User: The target is a methylated-DNA-[protein]-cysteine S-methyltransferase DNA binding domain-containing protein from Actinomycetes, possibly just one domain of it: MELPDHADAVLSVVESIPPGRVMSYGAIADVVRAQGGVASARSVGTVMARYGGMVCWYRVVNSVGRTPLGHELRARALLAAEGVPFRGDRVDMRAAAWYPED
The starting binder is a nanobody: EVQLAESGGGLVEPGGSLRLSCAASGRISSILLMGWGRQAPGKQRELVATIKENGIASYVDSVKGRFTISRDNAKNTVYLQMNSLKPEDTAVYYCNAAFVDTSGEHGVSWGQGTQVTVSS

Modelled complex:
């Protein structure tokens, strides 16, 4: 599939998230910018809304661990199956947040 | 309610291969994800591999290139092909699934486990 360069950059970062871990929209944007791209938490969110079905979209949460809007129960089940801990309705970001190493 | 049954464990020499299977049964509307975890003696359970309903697979780094996860959606069955086995892979391997049951409820189940032993 041929994707816009921005979407491909974002989805590549999401594909690198190991099972059992999550990244925030802002952290993904940081990685894309560190690779020389242009990104924001909002633009990552737009890519995920449009193309997220191609990747493990449920591993992308906001900075306080809220699962994707409109898919909360589905995302929770998927993350729970991967052993991701929750505090209430939010992912425990201290335990599960991940950032790629060089 | 969803039950998981693993099979395919055993004793194998280093460098050998095994194929694990796990079938889900019960009141299943859909299975969103299936996967494998493992637990060695004295260690915490660790995730090994997952595969989504649409076939997207993920692996932890320690097994990439050696293990392959696949699923047969018609049989609600997940497989783990384990090649180039090492003594470090010795563990009880547990199947899991994230599912929606026939009542529309979301849930997660784990199997009973199957022993894999890699020794010379």
């Amino acid at each position: 599939m041929e994707l816009p360069d921005h979407a491909d950059a974002v989805l590549s970062v999401v594909e690198s998230i190991p099972p059992g871990r999550v990244m925030s929209y802002g952290a993904i944007a940081d990685v894309v910018r560190a690779q020389g791209g242009v990104a924001s938490a909002r633009s990552v969110g737009t890519v995920m809304a449009r193309y997220g079905g191609m990747v493990c979209w449920y591993r992308v949460v906001n900075s306080v661990g809220r699962t994707p809007l409109g898919h909360e129960l589905r995302a929770r089940a998927l993350l729970a199956a991967e052993g991701v801990p929750f505090r209430g309705d939010r992912v425990d970001m201290r335990a599960a947040a991940w950032y790629p190493e060089d | 309610e969803v039950q998981l049954a693993e099979s395919g464990g055993g004793l194998v020499e280093p460098g050998g291969s095994l194929r694990l299977s796990c079938a889900a049964s019960g009141r299943i509307s859909s299975i969103l994800l299936m996967g494998w975890g493992r637990q060695a003696p004295g260690k915490q359970r660790e995730l090994v591999a997952t595969i989504k309903e649409n076939g997207i697979a993920s692996y932890v780094d320690s097994v990439k290139g050696r293990f392959t996860i696949s699923r047969d959606n018609a049989k609600n069955t997940v497989y783990l092909q384990m090649n180039s086995l090492k003594p470090e892979d010795t563990a009880v391997y547990y199947c899991n699934a994230a599912f929606v049951d026939t009542s529309g409820e979301h849930g997660v189940s784990w199997g009973q486990g199957t022993q894999v032993t890699v020794s010379s």
Where does it sit?

Reply: It covers a mostly helical patch. Numbering each chain sequentially, with no antibody scheme, CDR1 and CDR3 meet the target's L73 to E82 stretch, while CDR2 reaches target P19 and G53 to R59. Framework L47 also rests on target P19 and E82. Every structure and binding outcome here is computed, not measured.

User: Call the running best design the parent. What does the nanobody edit E53Q do in round one?

Reply: It is predicted to bind worse. E53 in CDR2 only grazes target R74, and the variant cannot be placed reliably. Glutamine keeps the shape but drops the negative charge, so a loose attraction to that arginine may be lost.

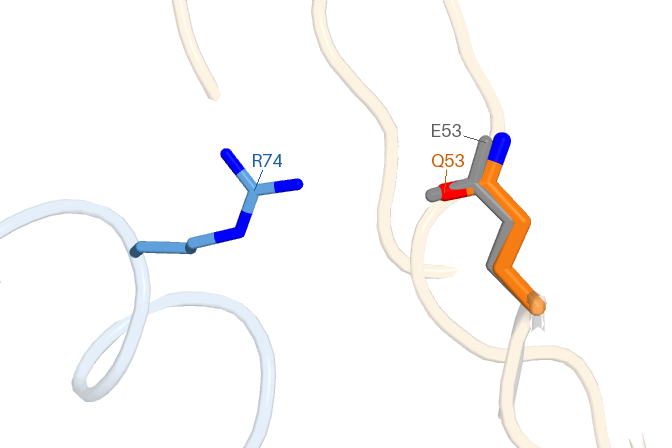
E53Q near target R74, overlaid on the parent's pose, with the old side chain gray, the new one orange and target residues blue. In every panel, a dashed line is a polar contact in that particular model; a bond that most other predictions lack is treated as absent in the text.

User: What about L32E/K52F/V108Y?

Reply: Predicted affinity is far lower, and the binding pose becomes uncertain. In the parent, L32 lies against target R74 and L78, K52 hydrogen-bonds to the backbone of target V55 and touches C56 and Y58, and V108 covers target A77, A80 and A81. Adding a charge, removing a hydrogen-bond donor or introducing bulky rings could each hurt, and their effects cannot be separated.

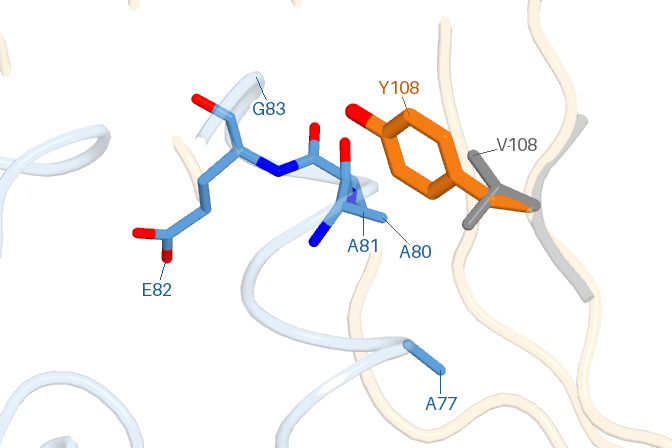
V108Y on the parent's pose, with target A77 and A80 to G83.

User: And I56T?

Reply: The modelled interaction gets much weaker. I56 in CDR2 nestles against target M54 and V55, whereas the threonine variant has no dependable pose. A smaller, more polar side chain probably covers these hydrophobic residues poorly.

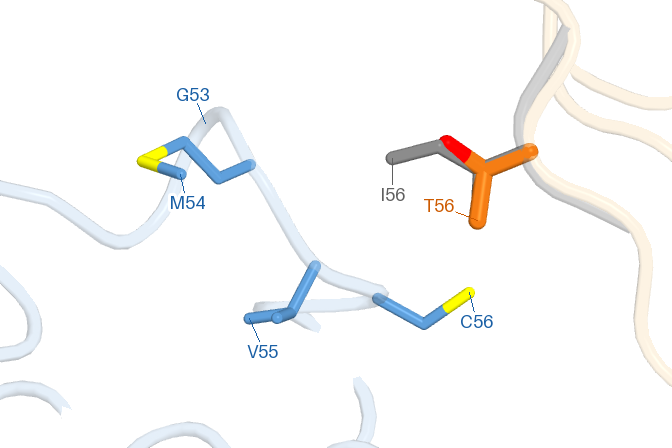
I56T overlaid on the parent, beside target G53 to C56.

User: How does S58Y fare?

Reply: It is a far poorer predicted binder. The nanobody's S58, also in CDR2, sits against target P19 and hydrogen-bonds to target R59. No clear arrangement emerges with tyrosine, whose hydroxyl, at the end of a large ring, presumably cannot take the place of serine's.

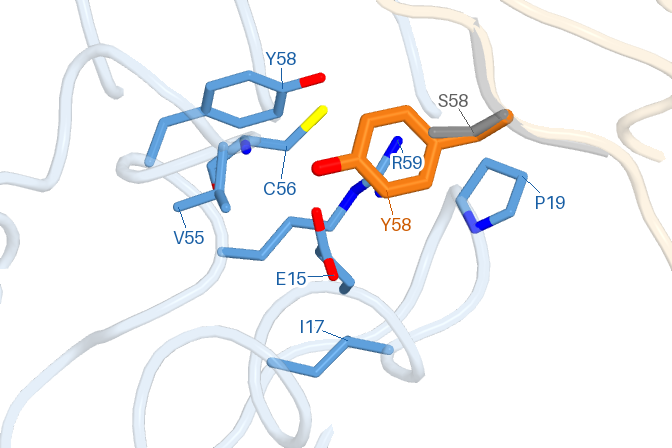
S58Y on the parent's pose, with target residues including P19, C56 and R59.

User: What happens with N96R?

Reply: It is predicted to bind much worse. N96, at the base of CDR3, hydrogen-bonds to the backbone of target A81. Arginine can donate hydrogen bonds too, but may be too long for this spacing, though the variant's pose is too uncertain to show that.

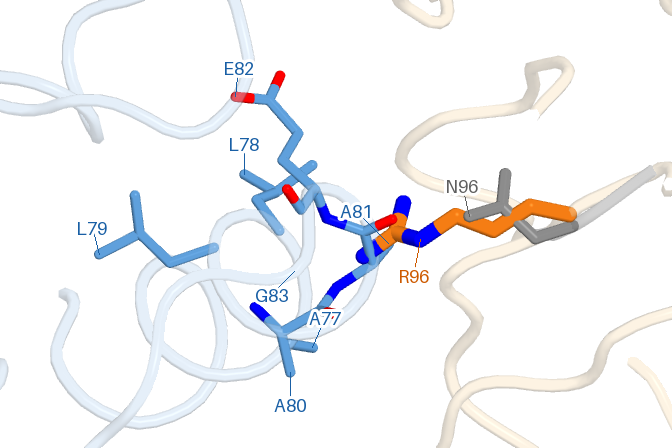
N96R superimposed on the parent, beside target A77 to G83.

User: And L33V/Y59R/V108M together?

Reply: Predicted affinity falls steeply, with no trustworthy pose. The parent's L33 contacts target L78 and E82, its Y59 just brushes target P19, and its V108 lies over the alanines of the target helix. A shorter side chain at 33, a charge at 59 and a longer chain at 108 arrive together, so this round singles out none of them.

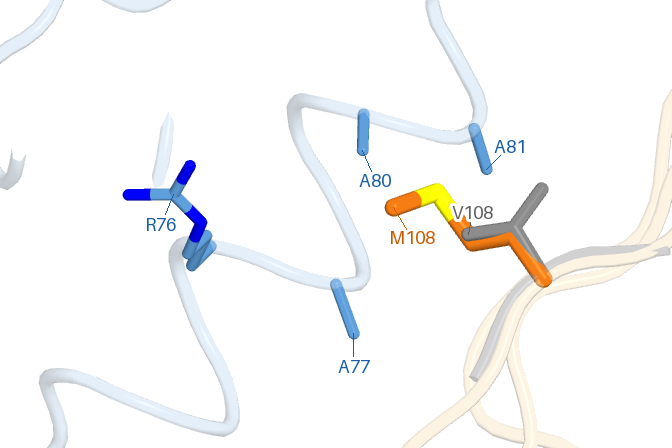
V108M on the parent's pose, with target R76, A77, A80 and A81.

User: What does E53L give?

Reply: A much weaker modelled interaction, with the placement unresolved. Leucine removes both charge and polarity near target R74, and fares worse than glutamine. That suggests a preference for a polar, ideally acidic residue, although such a faint contact hardly explains so large a drop.

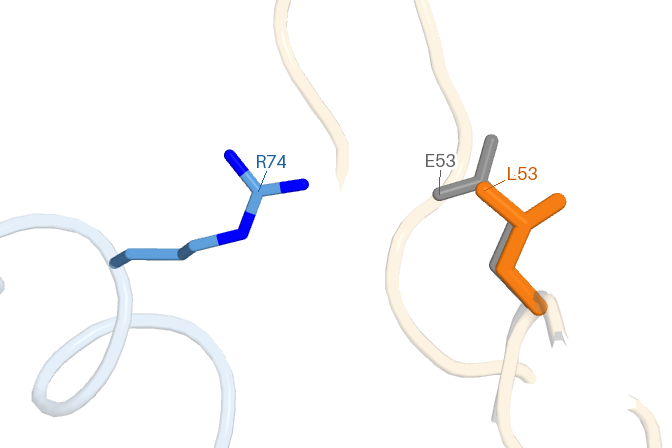
E53L overlaid on the parent, near target R74.

User: What about L33V alone?

Reply: It too is a far poorer predicted binder, without a reliable pose. Valine is shorter and branches nearer the backbone, so it may not reach target L78 and E82 as this CDR1 leucine does. The edit is enough by itself for a large loss, so the earlier triple says little about Y59R or V108M.

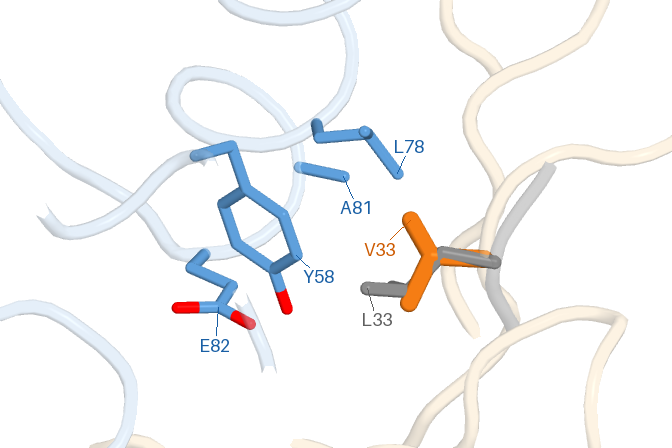
L33V on the parent's pose, with target Y58, L78, A81 and E82.

User: How does S58I compare with the parent?

Reply: It is predicted to bind far worse, and finds no convincing position on the target. Isoleucine cannot hydrogen-bond to target R59 through its side chain, and adds bulk beside target P19. Together with tyrosine, it suggests that space here is tight.

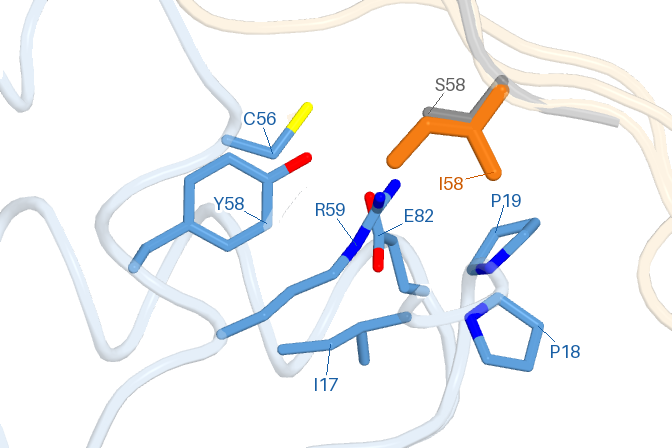
S58I superimposed on the parent, with target residues including P19, R59 and E82.

User: And S58A?

Reply: Predicted affinity is lower, though by less than with tyrosine or isoleucine, and the pose is again in doubt. Alanine should fit wherever serine does, but lacks the hydroxyl that can bond to target R59. Both small size and that hydrogen bond therefore seem to matter.

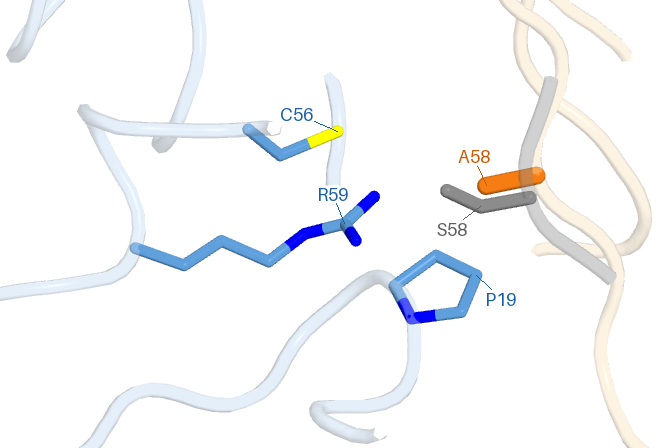
S58A with target P19, C56 and R59.

User: What comes of Y59G?

Reply: The modelled interaction gets far weaker, and no pose is well supported. The nanobody's Y59 has only a glancing contact with target P19, which does not account for this. Glycine removes the side chain and frees the backbone, perhaps loosening the strand that carries S58.

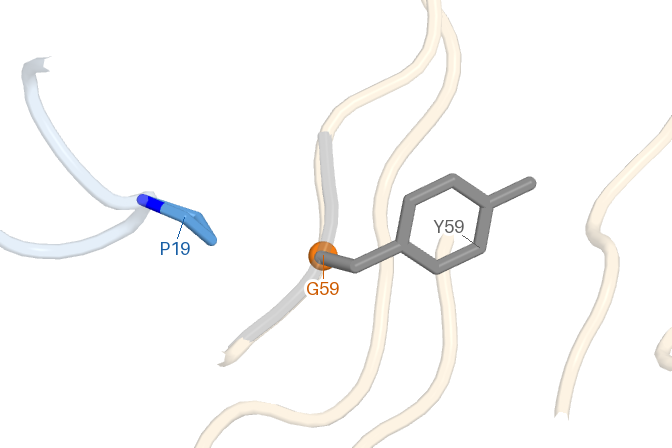
Y59G on the parent's pose, near target P19.

User: What about N54T/A97P/A98E?

Reply: That variant is predicted to bind much worse, and its contacts cannot be read reliably. In the parent, N54 hydrogen-bonds to the backbone of target G53, A97 skims target A81, and A98 rests on target A77. Threonine might miss the bond, proline might distort CDR3, and glutamate might crowd a charge against the helix. Any of these could contribute.

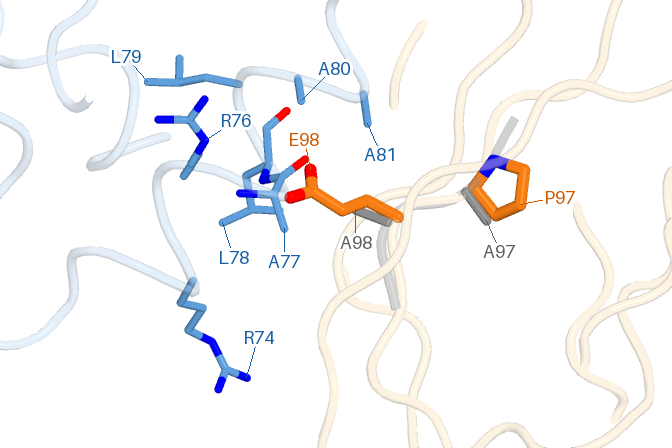
A97P and A98E overlaid on the parent, with target R74 and R76 to A81.

User: And L32W/L33N/H106R?

Reply: Predicted affinity is far lower, with no settled pose. Both CDR1 leucines that touch target L78 are replaced, one by a large ring and one by a polar amide. H106, which lies against target L73, R74 and A77, becomes a positive residue beside an arginine. Given L33V, losing L33 is a plausible cause, but it is not isolated.

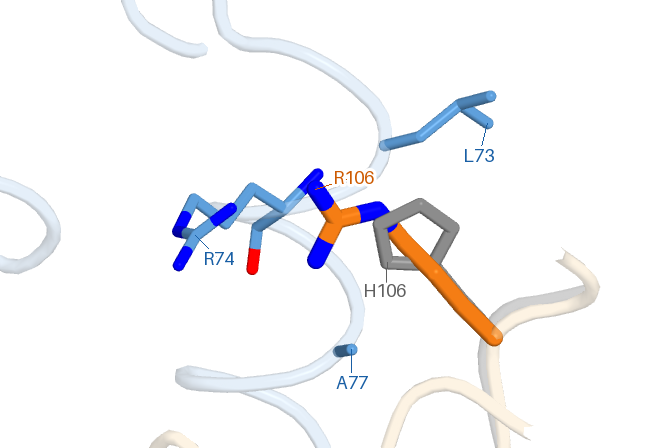
H106R on the parent's pose, with target L73, R74 and A77.

User: What does K52R do?

Reply: It is predicted to bind far better, and becomes the parent. Like lysine, R52 hydrogen-bonds to the backbone of target V55 and lies against target Y58, though the contact with C56 drops away. Its flat guanidinium group may suit the tyrosine's surroundings better, but the contacts themselves do not explain so large a gain.

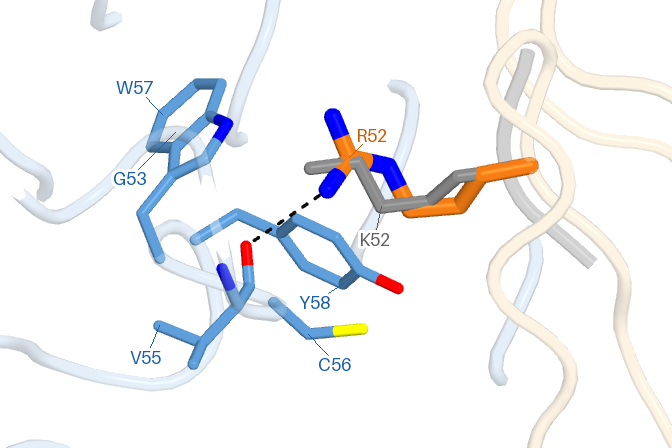
K52R with target G53 and V55 to Y58.

User: On that parent, how does L32Q fare?

Reply: It is a much poorer predicted binder, and cannot be positioned with confidence. L32 leans on target R74 and L78, and a polar amide probably matches that leucine badly. The earlier variants with glutamate or tryptophan here also lost ground, but only this one tests the position alone.

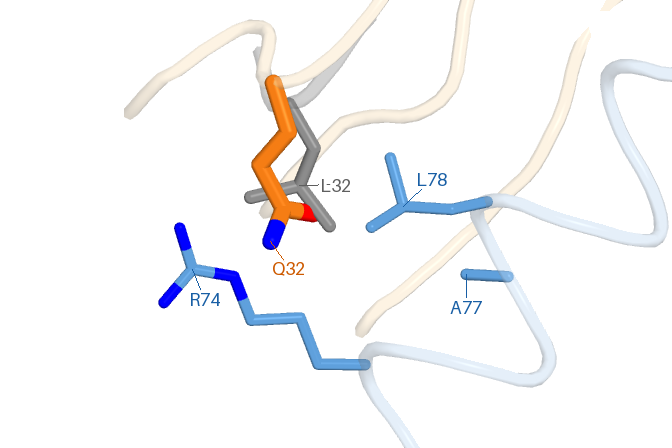
L32Q with target R74, A77 and L78.

User: And Y59F?

Reply: Predicted affinity is about the same, so the parent keeps Y59. Phenylalanine brushes target P19 just as lightly as tyrosine does. The hydroxyl appears dispensable, and the contrast with glycine suggests that the ring matters, perhaps in supporting the nanobody's own structure.

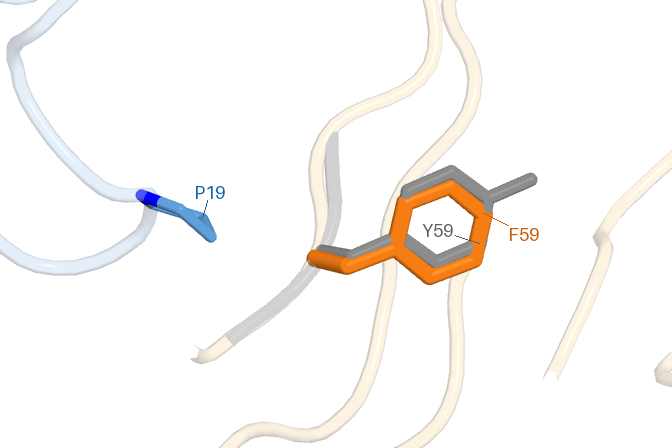
Y59F near target P19.

User: What happens with S30E?

Reply: The modelled interaction gets stronger, and the edit is carried forward with K52R. S30 in CDR1 has no lasting contact with the target, whereas E30 forms a salt bridge with target R74. Meanwhile, R52 loses its hydrogen bond to target V55, and H106 its contact with target A77. The new charge pair seems to outweigh both.

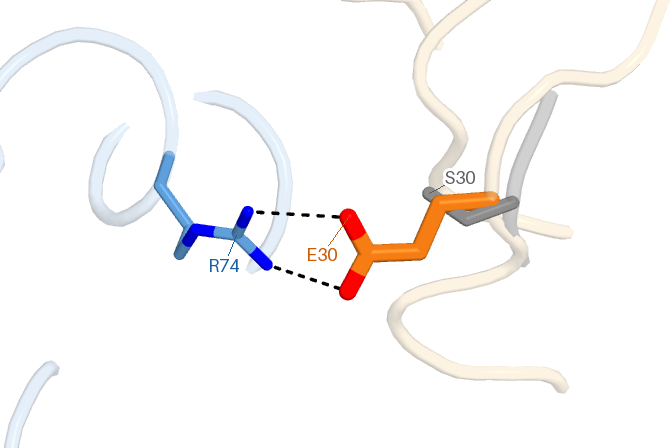
S30E with target R74.

User: What about S29K/R52L/H106T?

Reply: It is a better predicted binder, and becomes the parent. Neither serine nor lysine at 29 holds a steady contact with the target, and T106 touches target L73 and R74 as histidine does. L52 keeps the contact with target Y58 and regains the one with C56. With arginine's hydrogen bond already gone, a nonpolar side chain may fill this spot well, but the gain belongs to the three edits jointly.

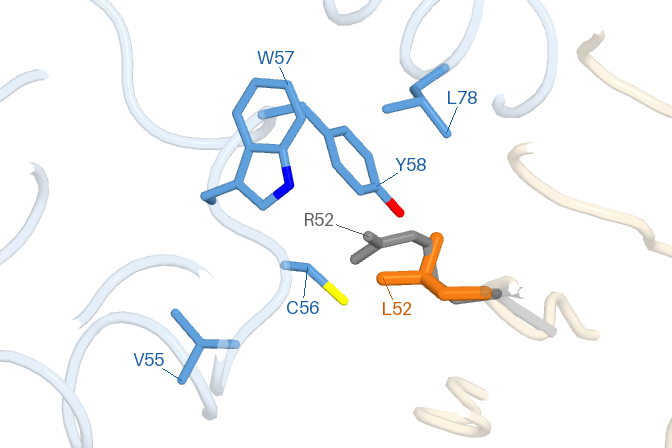
R52L with target V55 to Y58 and L78.

User: And N96T?

Reply: It is predicted to bind worse, so N96 stays. The hydrogen bond to the backbone of target A81 gives way to a marginal touch, and a new bond between the nanobody's T50 and target R59 does not make up the difference. Threonine looks too short where arginine looked too long, suggesting that asparagine has a suitable reach.

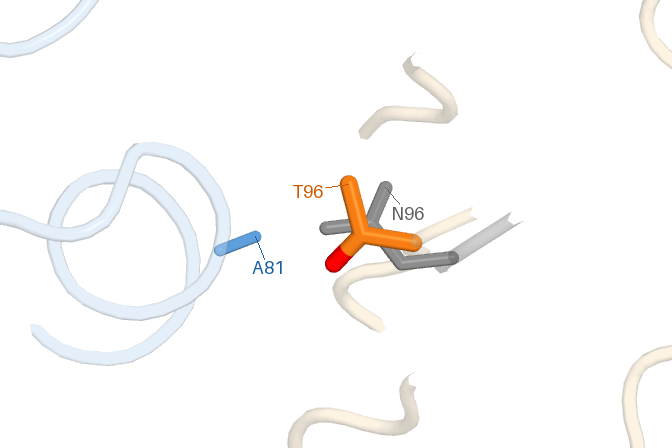
N96T beside target A81.

User: Which design is best overall, and what does this target want from a binder?

Reply: The best carries S29K/S30E/R52L/H106T on top of K52R, leaving leucine at 52. It is predicted to bind far better than the starting nanobody, with a confidently modelled interface.

Its sequence is: EVQLAESGGGLVEPGGSLRLSCAASGRIKEILLMGWGRQAPGKQRELVATILENGIASYVDSVKGRFTISRDNAKNTVYLQMNSLKPEDTAVYYCNAAFVDTSGETGVSWGQGTQVTVSS

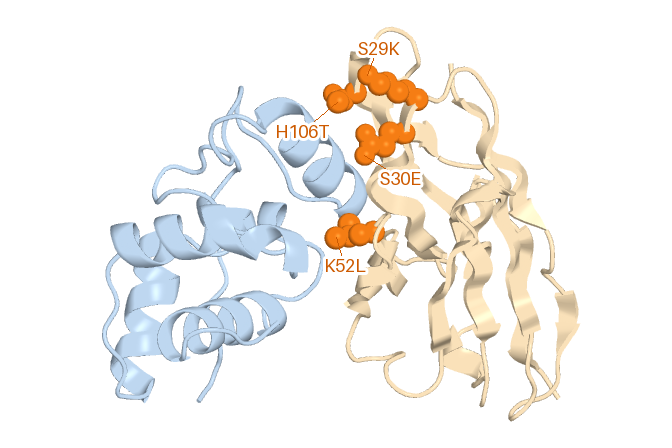
The final complex, with the target pale blue, the nanobody pale orange and side chains that differ from the start as orange spheres.

The predictions favor hydrophobic cover: leucines at nanobody positions 32 and 33 against target L78, and isoleucine at 56 against target V55. Position 52 should lie against target Y58, where arginine beats lysine and leucine serves in the best combination. Around this core they favor glutamate at 30 to pair with target R74, a small serine at 58 to bond with target R59, and asparagine at 96 to reach the backbone of target A81.

They also favor keeping E53 and an aromatic ring at 59, although both have little direct contact. The nanobody's N54, A98, T106 and V108 are part of the interface but are edited only in combinations, and its L47 and T50 are untested, so their preferences are less certain.

The changes to avoid, on these predictions, are polar or shorter replacements at 32, 33 and 56, bulk or loss of the hydroxyl at 58, a different reach at 96, loss of the acid at 53, and glycine at 59.